# Reading a minibinder's interface with a MarR-type protein

Near the end of the target chain, a phenylalanine sat in a loop, its ring met by aromatic side chains from a 69-residue helical minibinder. The target was an HTH marR-type domain-containing protein from Pseudomonadota.

Target sequence: MTKPARELRKTDFEQLSEFRYQMRRFERFSERAAQSEGITPLQYLLLLHIKGYPERDWATVGELAERLQAQHHGVVALVTRCEALGLVRRRPSDADRRQVEVHLQAAGERVLARLAELHRAELKSLRGAFQVPQIDY

Starting binder: SRFREEARSLSENAKNMSPSEALSRLQRLYDIFLEEVDAGDGDDDEDDLNVNALIFAEILPLIMKLIFQ

Computed backbone of the complex, before any changes:
């Protein structure tokens, strides 16, 4: 008798459980890495979105608000805090003087570089342990 | 790069994939990351490989949210 349309087995739950566990451990690692640099996860994401903005090394406050899915005034506050930490610098846009460009400072570049290296090392260390579930539906 | 192309494709199309396809693509992306790290040891663009790690770190929760919600 052939098996009917698939139902979840014990081994499927074991794979899902292990995957969720590894994901949470990786999230905790990322949070701790940011904390070790003296920044919050949201500050880390701001730096990331500046560095990773398509085709340039800066972004406007409006563009960062879109990337962060956050209100404009909240991103203004975030940029102000990161600027006080010496991680970013504001400048008026040459293209539209009403827009504010946010650029990484050398300290911000270094924080991202260290965080990126930590993430690379962690992902490399998970080799063999990181198993994405293979579940037939 | 291969990693960057696969990462972009996955992030753009994940909403339209089955859960098993999205998980398979995520595994492939991780495998590509490891292949490029291994090939790059000793004479690589470490900045690119380090950025790939951050890209992967951002894609992972995106895929999880789509699959488990």
């Amino acid at each position: 008798m052939t098996k009917p349309a698939r139902e979840l087995r014990k081994t499927d739950f074991e794979q899902l459980s292990e995957f969720r566990y590894q994901m949470r451990r990786f999230e905790r690692f990322s949070e701790r890495a940011a904390q070790s640099e003296g920044i919050t996860p949201l500050q880390y994401l701001l730096l990331l979105h500046i560095k990773g903005y398509p085709e340039r090394d800066w972004a406007t406050v409006g563009e960062l608000a879109e990337r962060l899915q956050a209100q404009h005034h909240g991103v203004v506050a975030l940029v102000t805090r990161c600027e006080a930490l010496g991680l970013v610098r504001r400048r008026p846009s040459d293209a539209d003087r009403r827009q504010v460009e946010v650029h990484l400072q050398a300290a911000g570049e270094r924080v991202l570089a260290r965080l990126a290296e930590l993430h690379r090392a962690e992902l490399k260390s998970l080799r063999g342990a990181f198993q994405v579930p293979q579940i037939d539906y | 790069s291969r990693f960057r192309e696969e990462a972009r494709s996955l992030s753009e199309n994940a909403k339209n994939m089955s859960p098993s396809e999205a998980l398979s693509r995520l595994q492939r992306l991780y495998d590509i990351f490891l292949e490029e790290v291994d090939a790059g040891d000793g004479d690589d663009d470490e900045d690119d490989l380090n950025v790939n790690a951050l890209i992967f770190a951002e894609i992972l929760p995106l895929i999880m949210k789509l699959i488990f919600q």

All structures and binding outcomes here were computational estimates, and none was measured. Each mutant was built on and compared with the baseline, the best design up to that point, and its substitutions were kept only if it outperformed that design.

## Helices 2 and 3 against the target's helices and loop

The first mutant carried F33S in binder helix 2, where the phenylalanine had rested against target R120 and L123. It underperformed in silico. Serine made no lasting contact, and although binder L26 and Q27 gained contacts with target F130, these apparently could not replace the ring's packing.

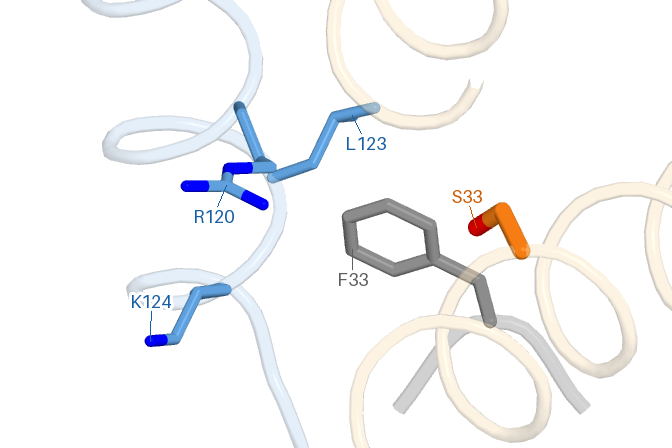
F33S beside target R120, L123 and K124, with the old side chain gray, the new one orange and target residues blue. Each close-up shows one of several predicted models, with close polar atoms joined by dashes; the discussion ignores those that don't recur across predictions.

In helix 3, N50H was paired with L54F. Binder N50 had touched target A116 and E117, while L54 nestled among target Y44, L48, A116 and H119. The pair was predicted to be severely damaging. No reliable bound arrangement emerged, perhaps because the rings crowded this surface, though neither could be blamed alone.

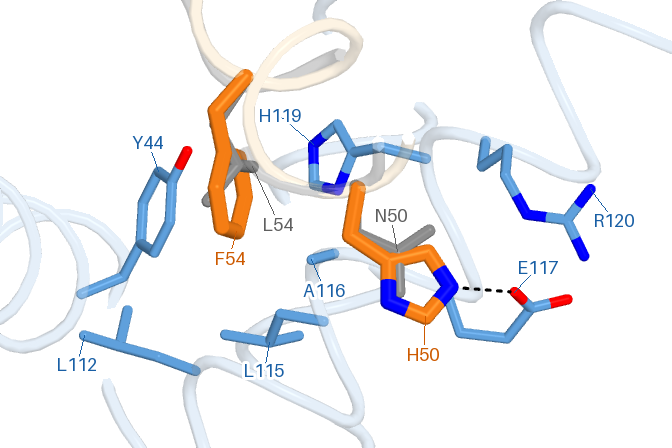
L54F and N50H with target residues including Y44, A116, E117 and H119.

Q27V replaced a helix 2 glutamine that lay against target V132 and hydrogen-bonded to its backbone. This was predicted to impair binding. Valine touched target F19 and V132 but could not make the hydrogen bond, a likely cost. Binder F56 and L60 also lost contact with target F130.

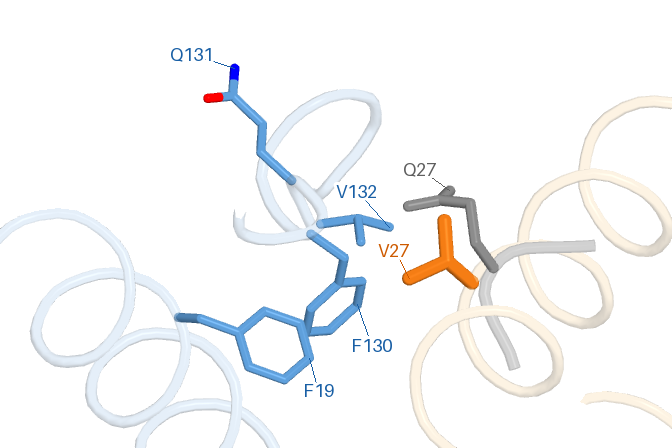
Q27V with target F19, F130, Q131 and V132.

L23F, at a helix 2 leucine touching target V132 and P133, came with L54Q in the pocket by target Y44. The predicted effect was neutral. Binder F23 additionally reached target L16 and F19, while Q54 gave up target Y44 and H119 and hydrogen-bonded to the backbone of L112. Gains and losses may have cancelled.

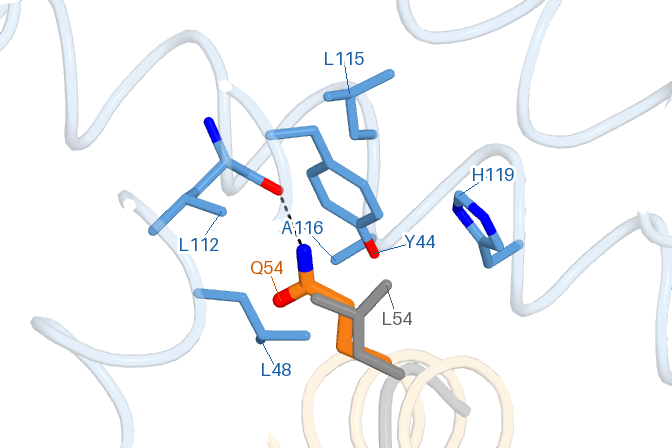
L54Q among target Y44, L48, L112, A116 and H119.

Y30H and F56Y altered the binder aromatics that both met target L123 and F130. Y30 had also hydrogen-bonded to the target backbone at L123 and R127. This mutant underperformed badly in silico and could not be placed with confidence. Histidine may have fallen short of the backbone, or the new hydroxyl at 56 may have suited its oily surroundings poorly.

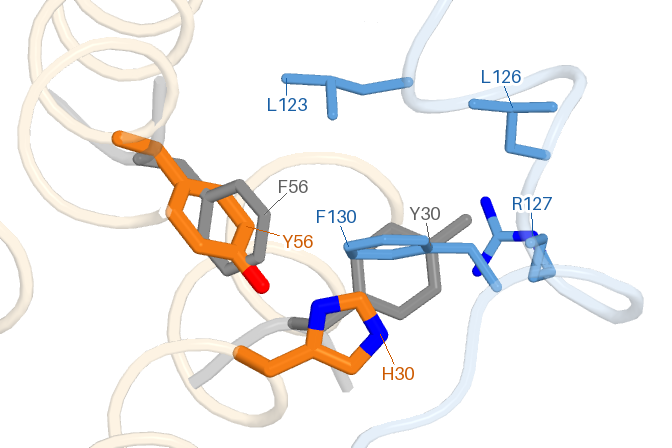
Y30H and F56Y with target L123, L126, R127 and F130.

F56I changed only the helix 3 ring lying against target L123 and F130. The substitution was predicted to be deleterious. Isoleucine retained L123 but lost F130, suggesting that this position needed reach as well as hydrophobicity.

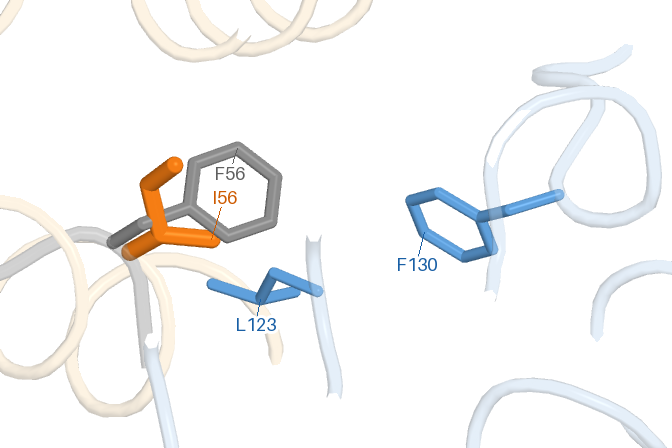
F56I with target L123 and F130.

## The ends of helix 3 and the pocket between them

Near the binder's C-terminus, F68T removed a ring that had covered target L16 and F19. It was predicted to be tolerated, with no clear gain. Threonine only grazed target R20, so the original packing at this edge probably contributed little.

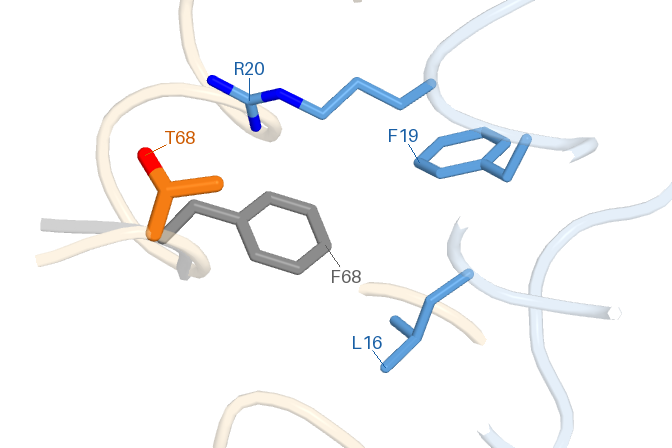
F68T with target L16, F19 and R20.

V37L lengthened a helix 2 residue touching target K124, and L54H replaced the leucine beside target Y44 and H119. Together they were predicted to impair binding. Binder L37 still met K124. H54 hydrogen-bonded to target Y44 and the L112 backbone but lost H119, and binder N50 lost target E117. The new bonds may not have repaid the cost of burying a polar ring, although the histidine's effect was not isolated.

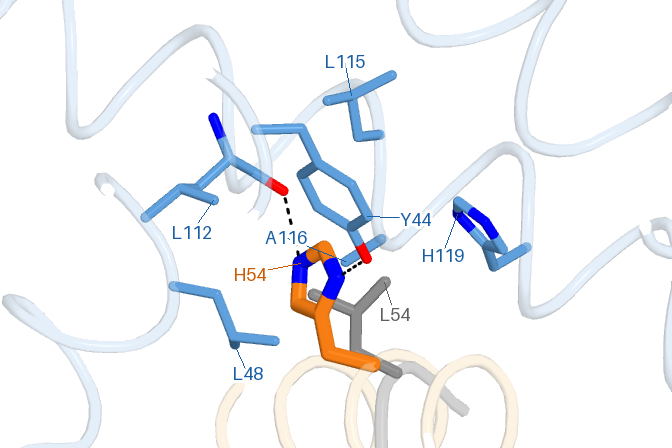
L54H among target Y44, L48, L112, L115, A116 and H119.

E46R reversed the charge of a helix 3 glutamate that had formed a salt bridge with target R120. In silico, the mutant merely matched the baseline. The arginine bridged to target E117 instead, and hydrogen bonds appeared elsewhere, including one from binder E58 to target Y44. Repulsion from the nearby R120 plausibly offset these gains.

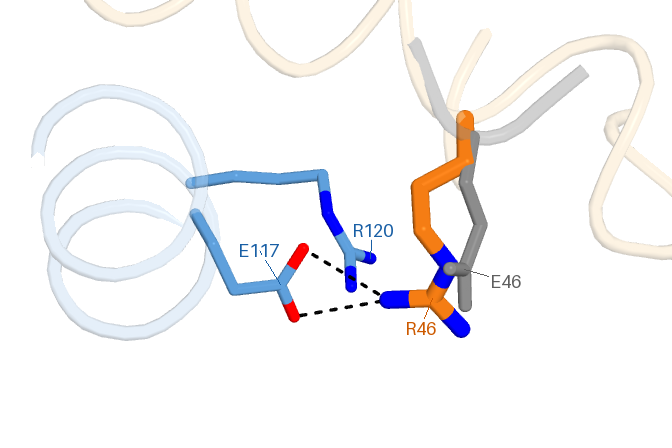
E46R with target E117 and R120.

## Across the hydrophobic face

L26R put a charge in place of a helix 2 leucine that had leaned on target V132. The prediction was strongly deleterious, and the model found no convincing complex. Arginine probably fitted poorly in a nonpolar spot, where its charge would have to shed water without finding a partner.

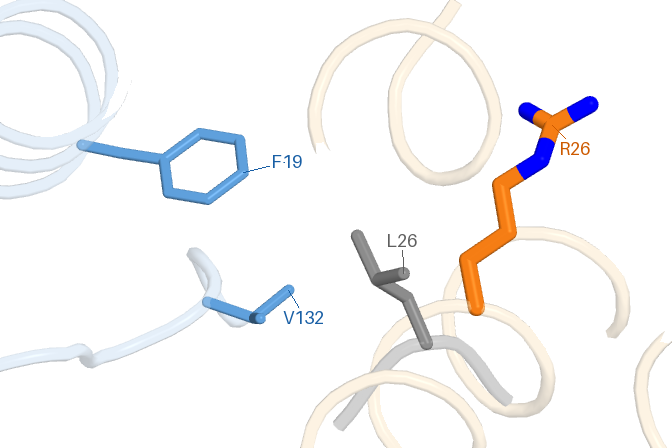
L26R laid onto the earlier design's pose, with target F19 and V132.

F56V returned to the binder phenylalanine between target L123 and F130. It underperformed in silico. Like isoleucine, valine held on to L123 alone, strengthening the inference that a short, branched side chain could not span this gap.

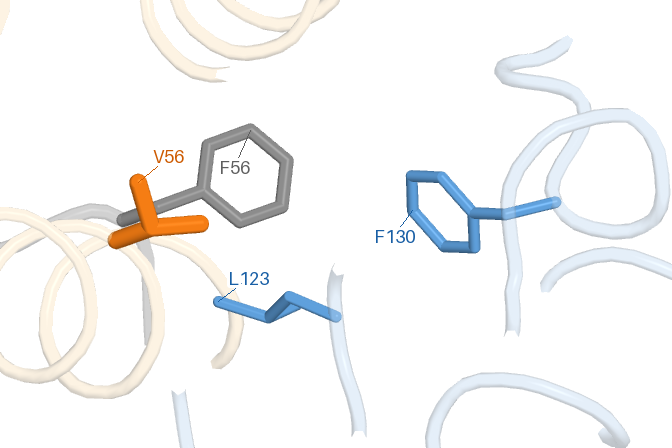
F56V with target L123 and F130.

L34W and L54W replaced one binder leucine touching target R127 and another in the pocket lined by target Y44 and L48. Binding was predicted to be greatly impaired, with no dependable pose to inspect. Both mutants with a large aromatic at 54 had now fared very poorly, which hinted at limited room, but each carried a second substitution.

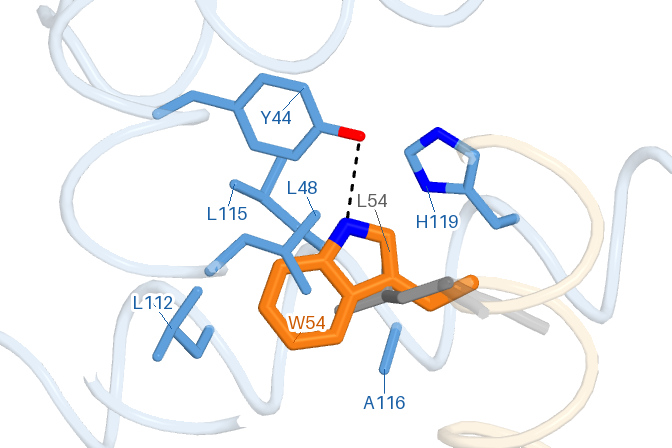
L54W among target Y44, L48, L112, A116 and H119.

F56V was next combined with L60Y. Binder F56 had contacted target L123 and F130, and L60, a helical turn away, had met target M23, F26 and F130. The combination was predicted to be highly damaging and left the binding geometry unresolved. Because F56V alone had cost less, the larger, more polar tyrosine probably added to the harm.

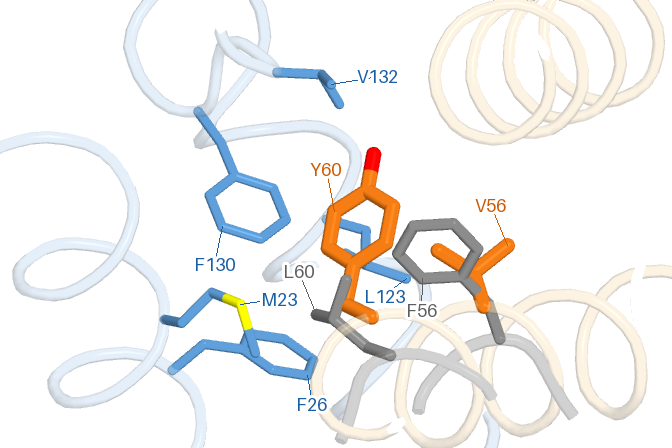
L60Y and F56V with target M23, F26, L123, F130 and V132.

Y30R replaced the tyrosine bonded to the target backbone at L123 and R127, while E58L replaced a helix 3 glutamate resting on target L48. The mutant underperformed by a wide margin in silico. No trustworthy contacts were available to explain it, but loss of the tyrosine, shared with the earlier Y30H pair, was a reasonable suspect.

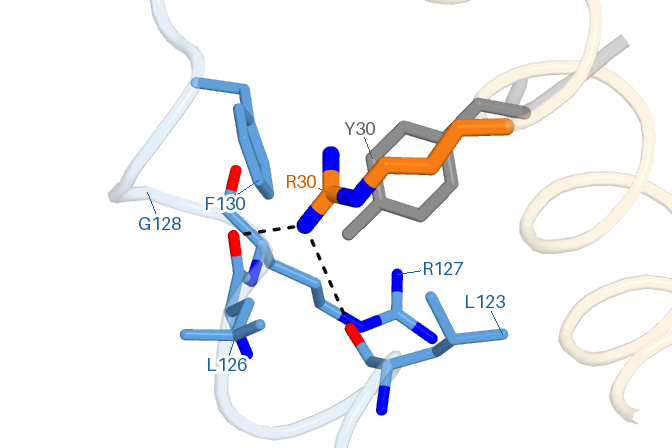
Y30R with target L123, L126, R127, G128 and F130.

A53W and M64E both lay in helix 3, where the alanine had sat against target H119 and R120, and the methionine against target F19, R20 and M23. They were predicted to be sharply deleterious, and the binder had no well-defined placement. Either excess bulk at 53 or a charge on the largely nonpolar patch facing 64 could have been responsible.

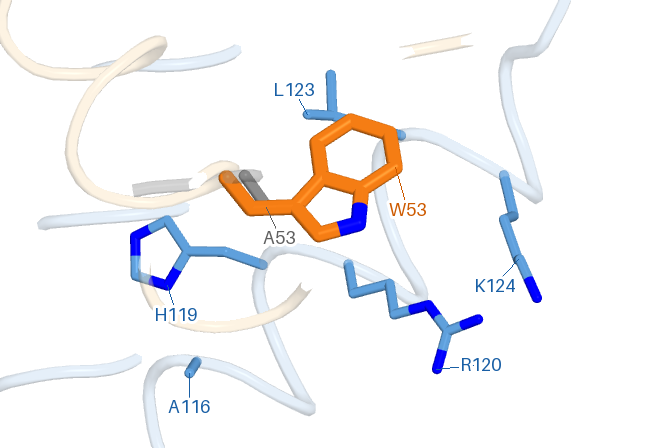
A53W with target A116, H119, R120, L123 and K124.

In helix 2, L23W enlarged the residue touching target V132 and P133, while F33V shrank the one touching target R120 and L123. The pair was predicted to impair binding severely, and no credible complex resulted. Losing the ring at 33 probably hurt, as it had with serine, while the tryptophan's share remained unknown.

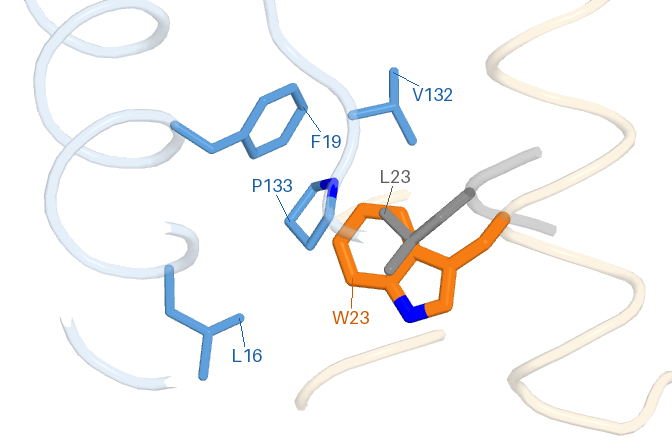
L23W with target L16, F19, V132 and P133.

## The flank of helix 3 and the face of helix 2

K65D reversed a charge on helix 3, at a lysine with no consistent target contact. It was predicted to be beneficial and became the new baseline. The aspartate did not engage the target either, but binder L26 and Q27 now touched target F130, with Q27 hydrogen-bonding to its backbone. The same contacts had appeared in mutants that did not improve, so they did not by themselves explain the gain.

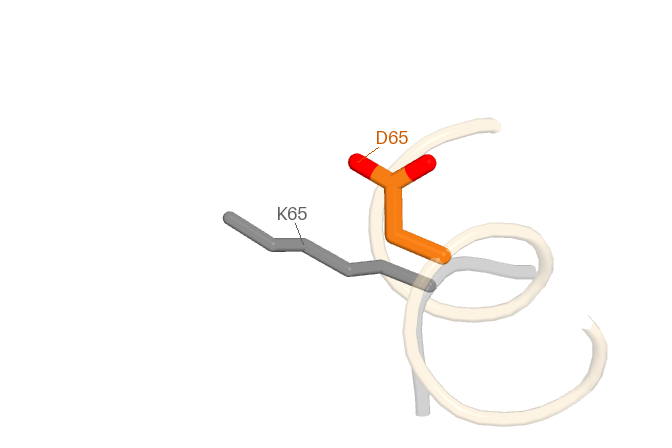
K65D, with no target residue close enough to be drawn.

On that background, V37D changed the valine touching target K124, and P61F replaced a helix 3 proline that had no stable partner on the target. This mutant outperformed the baseline in silico, and both substitutions were carried forward. Binder D37 formed salt bridges with target R120 and K124, while F61 settled against target F26, E27 and S30. Charge pairing, added packing and a more regular helix without proline could each have helped, but their effects were not separated.

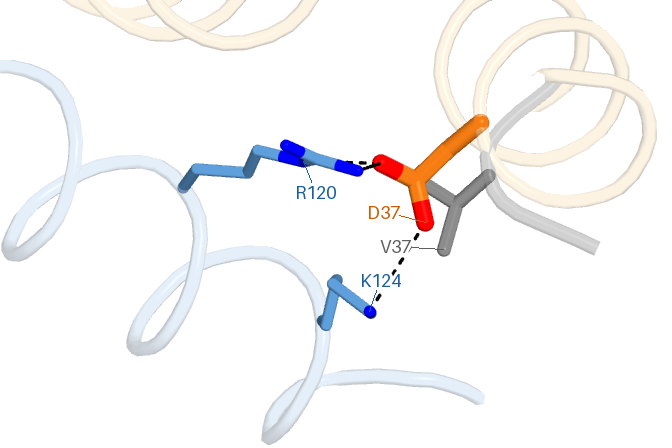
V37D with target R120 and K124.

L26K and L34R introduced positive charges into helix 2, where L26 now touched target F130 and L34 lay along target R127. The pair was predicted to be very damaging, and its bound position was uncertain. Lysine at 26 may have met the same trouble as arginine there, while binder R34 could have repelled target R127.

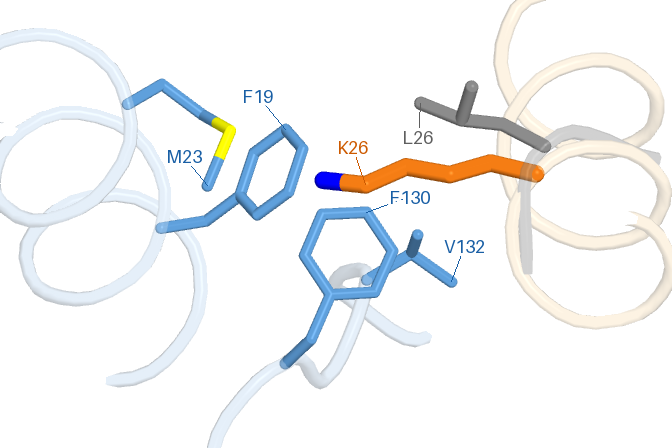
L26K laid onto the earlier design's pose, with target F19, M23, F130 and V132.

## The whole interface

The best design combined V37D, P61F and K65D. It far outperformed the starting binder in silico, and its interface was predicted with confidence.

Final binder: SRFREEARSLSENAKNMSPSEALSRLQRLYDIFLEEDDAGDGDDDEDDLNVNALIFAEILFLIMDLIFQ

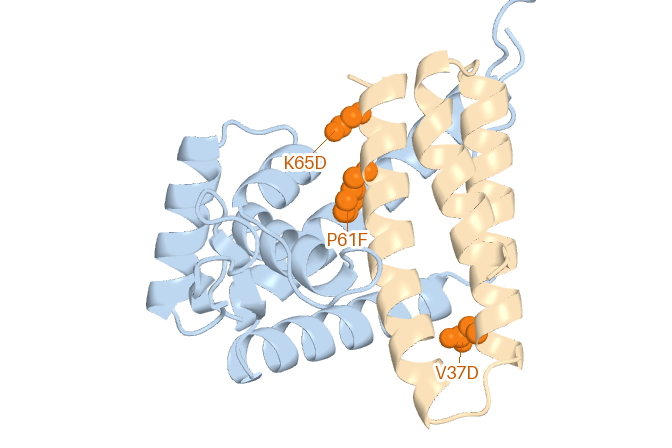
The final complex, with the target pale blue, the binder pale orange and side chains that differ from the start as orange spheres.

The predictions favored a hydrophobic center around target L123, F130 and V132. Single substitutions gave the clearest evidence, supporting phenylalanine at binder positions 33 and 56, a nonpolar leucine at 26, and a glutamine at 27 able to hydrogen-bond to the target's loop backbone. Paired substitutions suggested, less firmly, keeping binder Y30 for its backbone bonds, a small residue at 53, and moderately sized nonpolar side chains at 54, 60 and 64.

Around that center, the favored design set acidic side chains against target R120, K124 and R127, and an aromatic at binder position 61 against target F26. Binder positions 46 and 68 tolerated the changes tried. The predictions argued against shrinking the central rings, placing positive charge at 26 and, more tentatively, forcing large aromatics into positions 53, 54 or 60.